# Reading a minibinder interface on a short-chain dehydrogenase

A tyrosine on a helix marks this site on a short-chain dehydrogenase from Bacilli, offering both a ring to pack against and a hydroxyl for hydrogen bonding. A 70-residue minibinder meets the site with two helices.

Target sequence: MMACVHDFGIIDDFTSQKNYEDYTPEKYHCISVDDDIISSLNQNLSIMKTYFHTVKNQKYGLAYCGITIIPPESLAIFYETVTSSKFFRKSDELNELASKIVQAAAEQKYMIHYGV

Starting binder: SEEAQRNYRTLFEVILRRLLEVIAEGDPEGWGEIKLWLEHMEIMAAAISPETVKDFLKFKKEVIEAGKKQ

Computed backbone of the complex, before any changes:
Amino acid sequence: MMACVHDFGIIDDFTSQKNYEDYTPEKYHCISVDDDIISSLNQNLSIMKTYFHTVKNQKYGLAYCGITIIPPESLAIFYETVTSSKFFRKSDELNELASKIVQAAAEQKYMIHYGV
Amino acid sequence: SEEAQRNYRTLFEVILRRLLEVIAEGDPEGWGEIKLWLEHMEIMAAAISPETVKDFLKFKKEVIEAGKKQ
């Protein structure tokens, strides 16, 4: 069973000294979103400040095949992009992602993303 | 902190804008989204302050009552 999905989770014990390199989606309580859905958002996510692997590597948007760290200050843009998708109303995955973004924002935590 | 408060209010306003857009559509299928966004707004209101929660609960009641009349 091959699934091209993106995983999104919350980092409970974030530290700016760590290089996030390991594939451990269970550790961050990740949910999965189909790649076709995420790809439809990528253009709008290009203005969202993120980091690839470590806060020393500031980028924008999601790493397609890598690890993205999403800071609390970017969660409003992330939420807006997710909830404005034409797929949102009928996508249980995007509804779940929107709820996870709110959880991270309320706790002021970083999110982690694993690309395909 | 002031940064956290700014982040809370920014997200609260984003959610409010989405909610008002769906209400303006008037589509009965949009009520699932409205319920979700009201839930998200309540979480963010609680992060902002207890007074914001009180104001939001009054607004939430009005939105729910308006939906029942449609």

Every structure and binding outcome here comes from computed predictions, not measurements. Each trial mutates the reference, meaning the best binder so far, initially the starting design.

## Trial 1: G30N/L36G

Problem: Is G30N/L36G predicted to be better, worse or tied?

Solution: Far worse. On binder helix 2, L36 rests against target F88 and N95, and glycine gives up both contacts. N30 finds no lasting partner, and binder D27 loses its salt bridge to target R89. The missing leucine packing is a plausible cause, though neither mutation is tested alone.

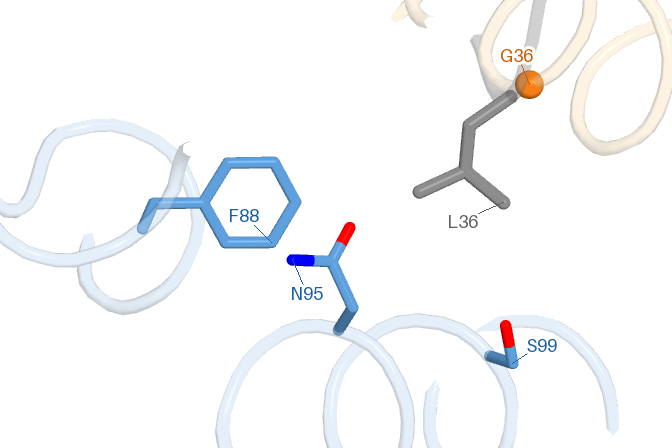
L36G near target F88, N95 and S99, with the old side chain gray, the new orange and target residues blue. Dashes in these pictures mark polar contacts in a single prediction; the text counts only contacts that most of the models share.

## Trial 2: N7Q/Y8E

Problem: Is N7Q/Y8E any cause for concern?

Solution: Yes, binding is predicted to worsen. On binder helix 1, Q7 keeps the hydrogen bond to target Q108 but stops packing against it. Y8 lies against target A106 and Q108, which E8 only grazes. A charge may suit that uncharged patch poorly, but either mutation could be responsible.

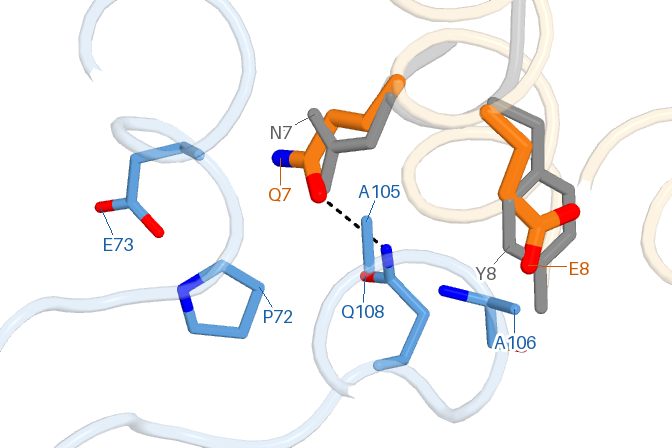
N7Q/Y8E beside target P72, E73, A105, A106 and Q108.

## Trial 3: R17Y/H40P

Problem: What is the verdict on R17Y/H40P?

Solution: Unfavorable: far weaker predicted binding, and the binder cannot be placed reliably. In the reference, R17 pairs with target E80, while H40 hydrogen-bonds to target Y79 and S99 and touches A98 and V102. Tyrosine lacks the charge, and proline cannot make those bonds and tends to break helices, so both may contribute.

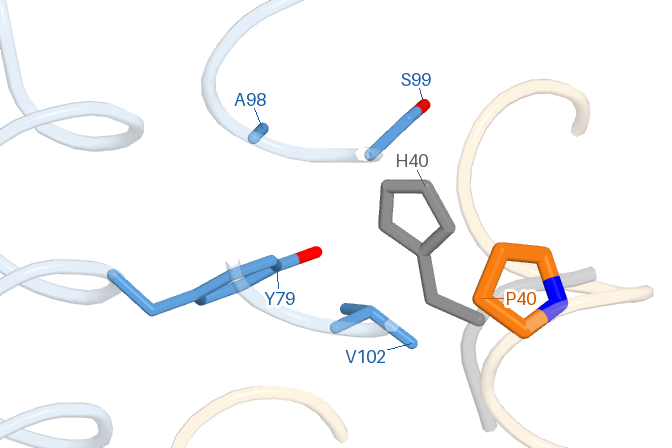
H40P laid onto the reference pose, with target Y79, A98, S99 and V102.

## Trial 4: E3D/A4G

Problem: Evaluate the effect of E3D/A4G on affinity.

Solution: Predicted affinity falls sharply. Early in binder helix 1, E3 sits near target E73 and A4 meets target Q108. Neither replacement holds a contact, the binder shifts, and its N7 loses the hydrogen bond to Q108. Aspartate and glycine both favor helices less, so this end may loosen.

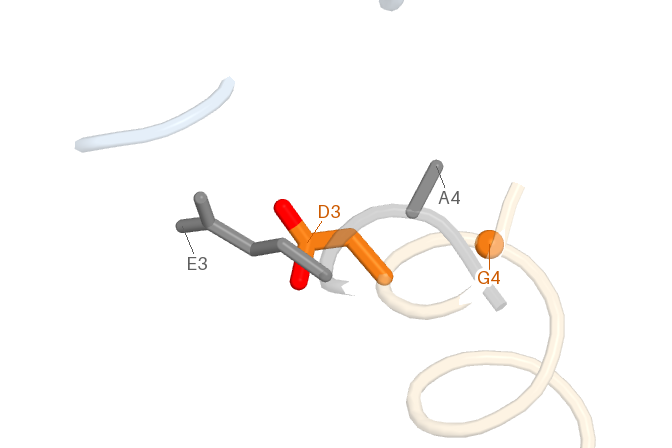
E3D/A4G, with the old binder laid onto the new pose.

## Trial 5: G30D

Problem: Tag G30D as better, worse or tied.

Solution: A predicted tie. On binder helix 2, G30 just brushes target R89, whereas aspartate forms a salt bridge with it. R89 already pairs with binder E25, D27 and E33, so another acid probably adds little.

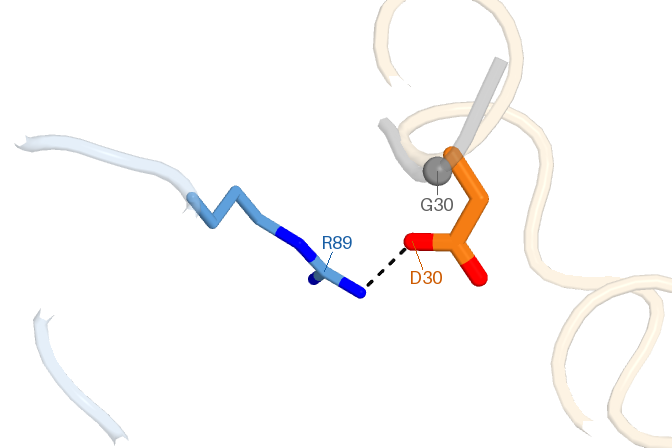
G30D beside target R89.

## Trial 6: I43L

Problem: Should I43L raise any concern about binding?

Solution: Yes, binding is expected to weaken. Either side chain on binder helix 2 leans against target V102, so the contacts do not explain the loss. Isoleucine's branching may simply fit better.

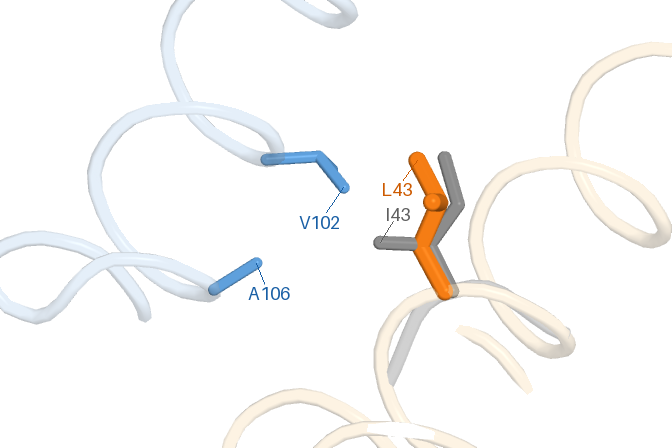
I43L with target V102 and A106.

## Trial 7: N7D/D27N

Problem: What is the verdict on N7D/D27N?

Solution: Unfavorable: much weaker modelled binding. Binder D7 loses asparagine's packing and its hydrogen bond to target Q108, and brings a negative charge near target E73. In the binder's loop, neutral N27 drops the salt bridge to target R89. Either charge change could hurt, and new hydrogen bonds from binder R18 to target T83 and S84 do not compensate.

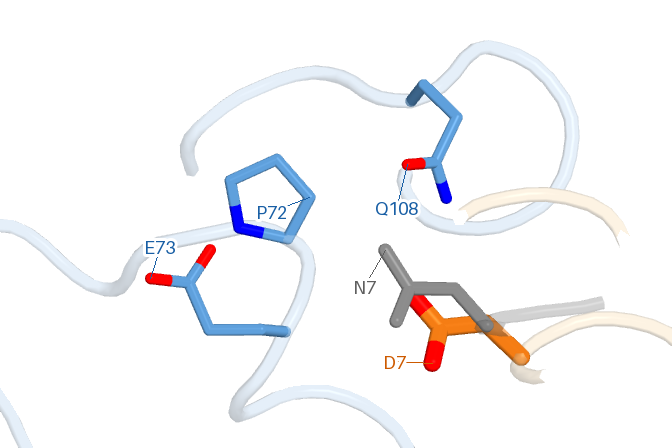
N7D near target P72, E73 and Q108.

## Trial 8: E33D

Problem: How does E33D affect affinity?

Solution: No discernible effect is predicted. The shorter acid on binder helix 2 stops touching target F88 but keeps its salt bridge to R89, suggesting that glutamate's extra reach is dispensable.

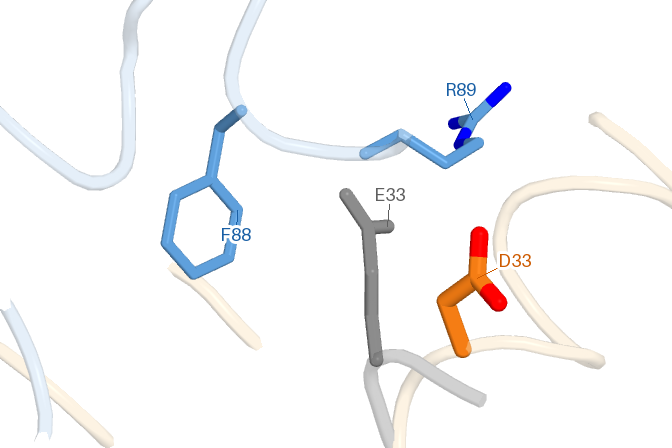
E33D with target F88 and R89.

## Trial 9: E3K

Problem: Does E3K rate as better, worse or tied?

Solution: Far worse in the prediction. Binder E3 lies near the like-charged target E73, so lysine might seem a natural partner. Yet the variant has no dependable binding pose, and the contacts leave the reason open.

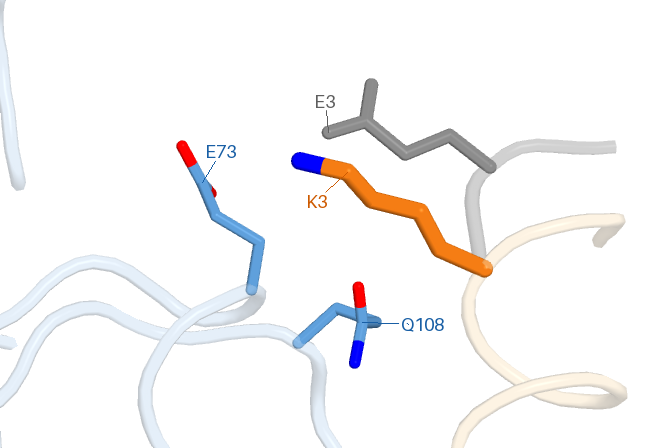
E3K laid onto the reference pose, with target E73 and Q108.

## Trial 10: M44I/A47K

Problem: Is M44I/A47K any cause for concern?

Solution: No, it is predicted to enhance binding, and both mutations enter the reference. On binder helix 2, M44 touches target A105, whereas I44 settles against V102 and A106. K47 also reaches target A106, where A47 has no stable contact. Elsewhere, binder R18 and W37 gain packing against target T83 and Y79, respectively. Better coverage of a nonpolar patch may explain the gain, which belongs to the pair.

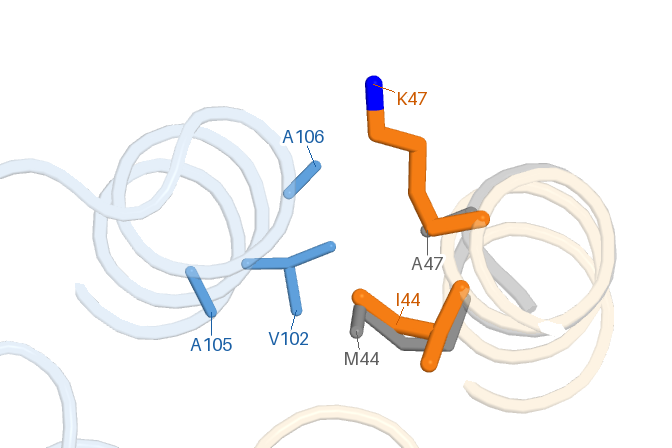
M44I/A47K with target V102, A105 and A106.

## Trial 11: W37H

Problem: What is the verdict on W37H?

Solution: Favorable: stronger predicted binding, so W37H joins the reference. On binder helix 2, tryptophan spans target Y79, T83 and F88. Histidine releases F88, keeps the other contacts and hydrogen-bonds to Y79, while binder R18 gains a hydrogen bond to target T83. A smaller side chain may fit more comfortably here, and the new bonds need not be the cause.

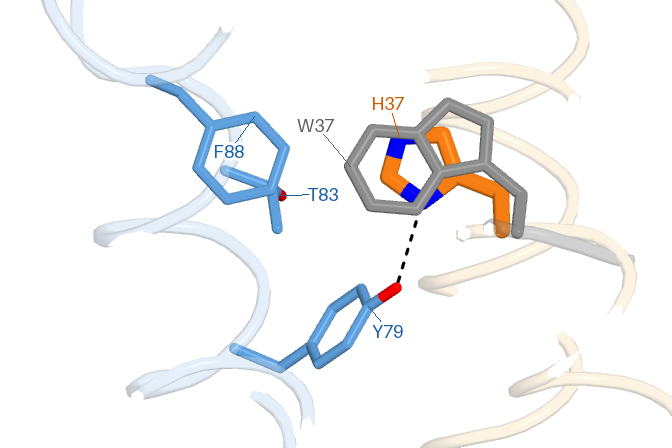
W37H among target Y79, T83 and F88.

## Trial 12: E29Q

Problem: Evaluate the effect of E29Q on affinity.

Solution: Computed affinity is about the same. On binder helix 2, E29 only skims target R89 and K90, and Q29 skims R89 alone. Charge appears to matter little at this edge.

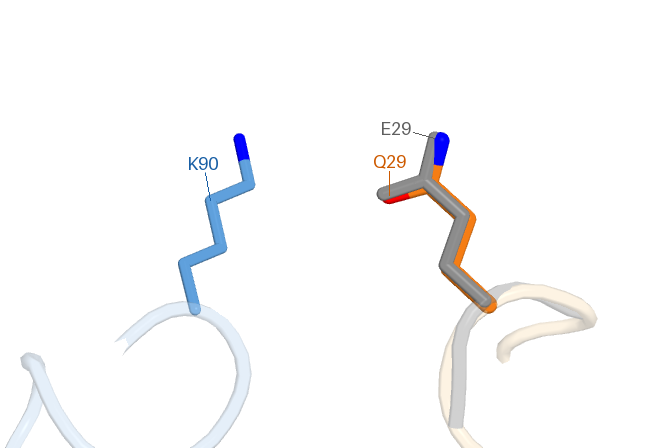
E29Q near target K90.

## Trial 13: E29D

Problem: Tag E29D as better, worse or tied.

Solution: A predicted tie. The shorter acid also makes only glancing contact with target R89. As with E29Q, binder R18 stops packing against target T83 at no evident cost.

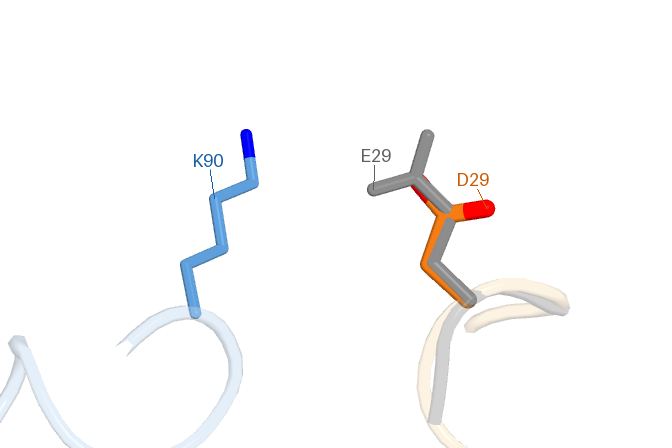
E29D near target K90.

## Trial 14: Y8L/E33V

Problem: Should Y8L/E33V raise any concern about binding?

Solution: No, it seems to leave predicted binding alone. Binder L8 loses tyrosine's close packing and its hydrogen bond to the backbone of target A106. Binder V33 rests against target F88 and R89 without a salt bridge. A new bridge from binder K47 to target E107 may offset these losses, or the lost contacts may contribute little.

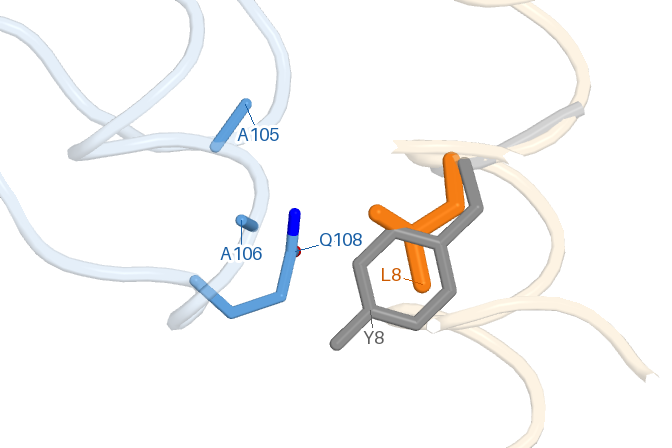
Y8L with target A105, A106 and Q108.

## Trial 15: A4K/H37L

Problem: What is the verdict on A4K/H37L?

Solution: Indifferent: no real change is predicted. Binder K4 meets target Q108 as alanine does. Binder L37 stays against target Y79 but loses the hydrogen bond and the T83 contact, and binder R18 loses its bonds to target T83 and S84. Unless K4 compensates, modest size seems to matter more than hydrogen bonding at position 37.

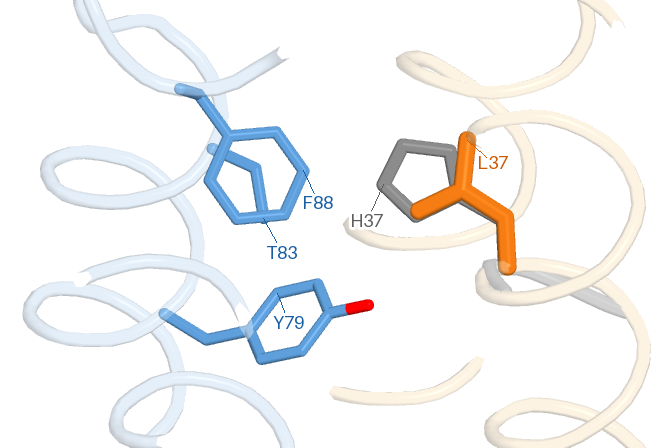
H37L among target Y79, T83 and F88.

## Trial 16: N7G/E29N

Problem: How does N7G/E29N affect affinity?

Solution: Modelled affinity shows no discernible change. Binder G7 gives up asparagine's contacts with target E73 and Q108, while N29 remains peripheral. The Q108 hydrogen bond thus looks dispensable in this reference, suggesting that the earlier losses involving position 7 come from the side chains introduced or the accompanying mutations.

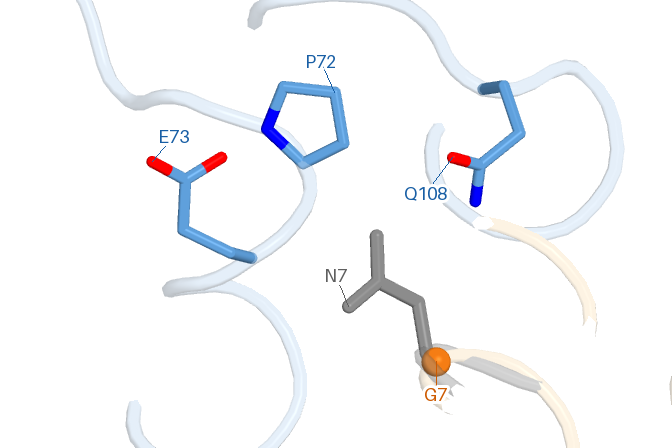
N7G near target P72, E73 and Q108.

## The resulting design

The best design comes from trial 11. It carries W37H/M44I/A47K and is predicted to bind far better than the start, with a confidently modelled interface.

Final binder: SEEAQRNYRTLFEVILRRLLEVIAEGDPEGWGEIKLHLEHMEIIAAKISPETVKDFLKFKKEVIEAGKKQ

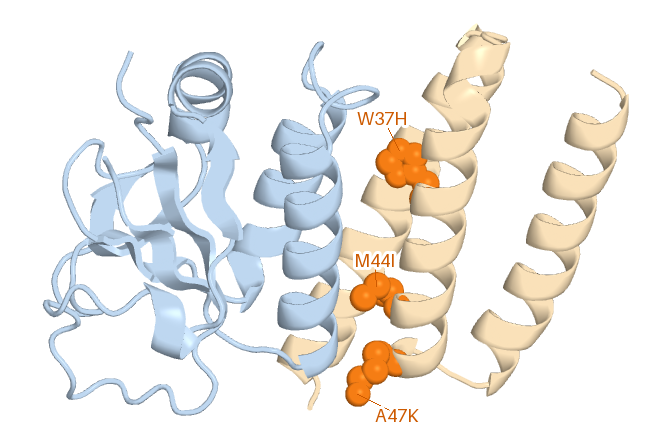
The final complex, with the target pale blue, the binder pale orange and the side chains of W37H/M44I/A47K as orange spheres.

## What this target wants from a binder

The predictions favor a binder that surrounds target Y79, here with nonpolar L11 and I15, hydrogen-bonding H40, and a residue smaller than tryptophan at 37, such as histidine or leucine. They also favor covering target V102 and A106 with branched I43 and the I44/K47 pair, and keeping binder L36 against target F88. Complementary charges flank this core: binder R17 faces target E80, and binder acids, including D27, face target R89, where an extra acid brings no gain.

Binder position 29 tolerates several polar residues, and 33 accepts aspartate or, alongside Y8L, valine. The predictions disfavor E3K and I43L individually. They also disfavor the paired changes that put glycine at 4 or 36, proline at 40, or an acid at 7 or 8, although the partner mutations may share the blame.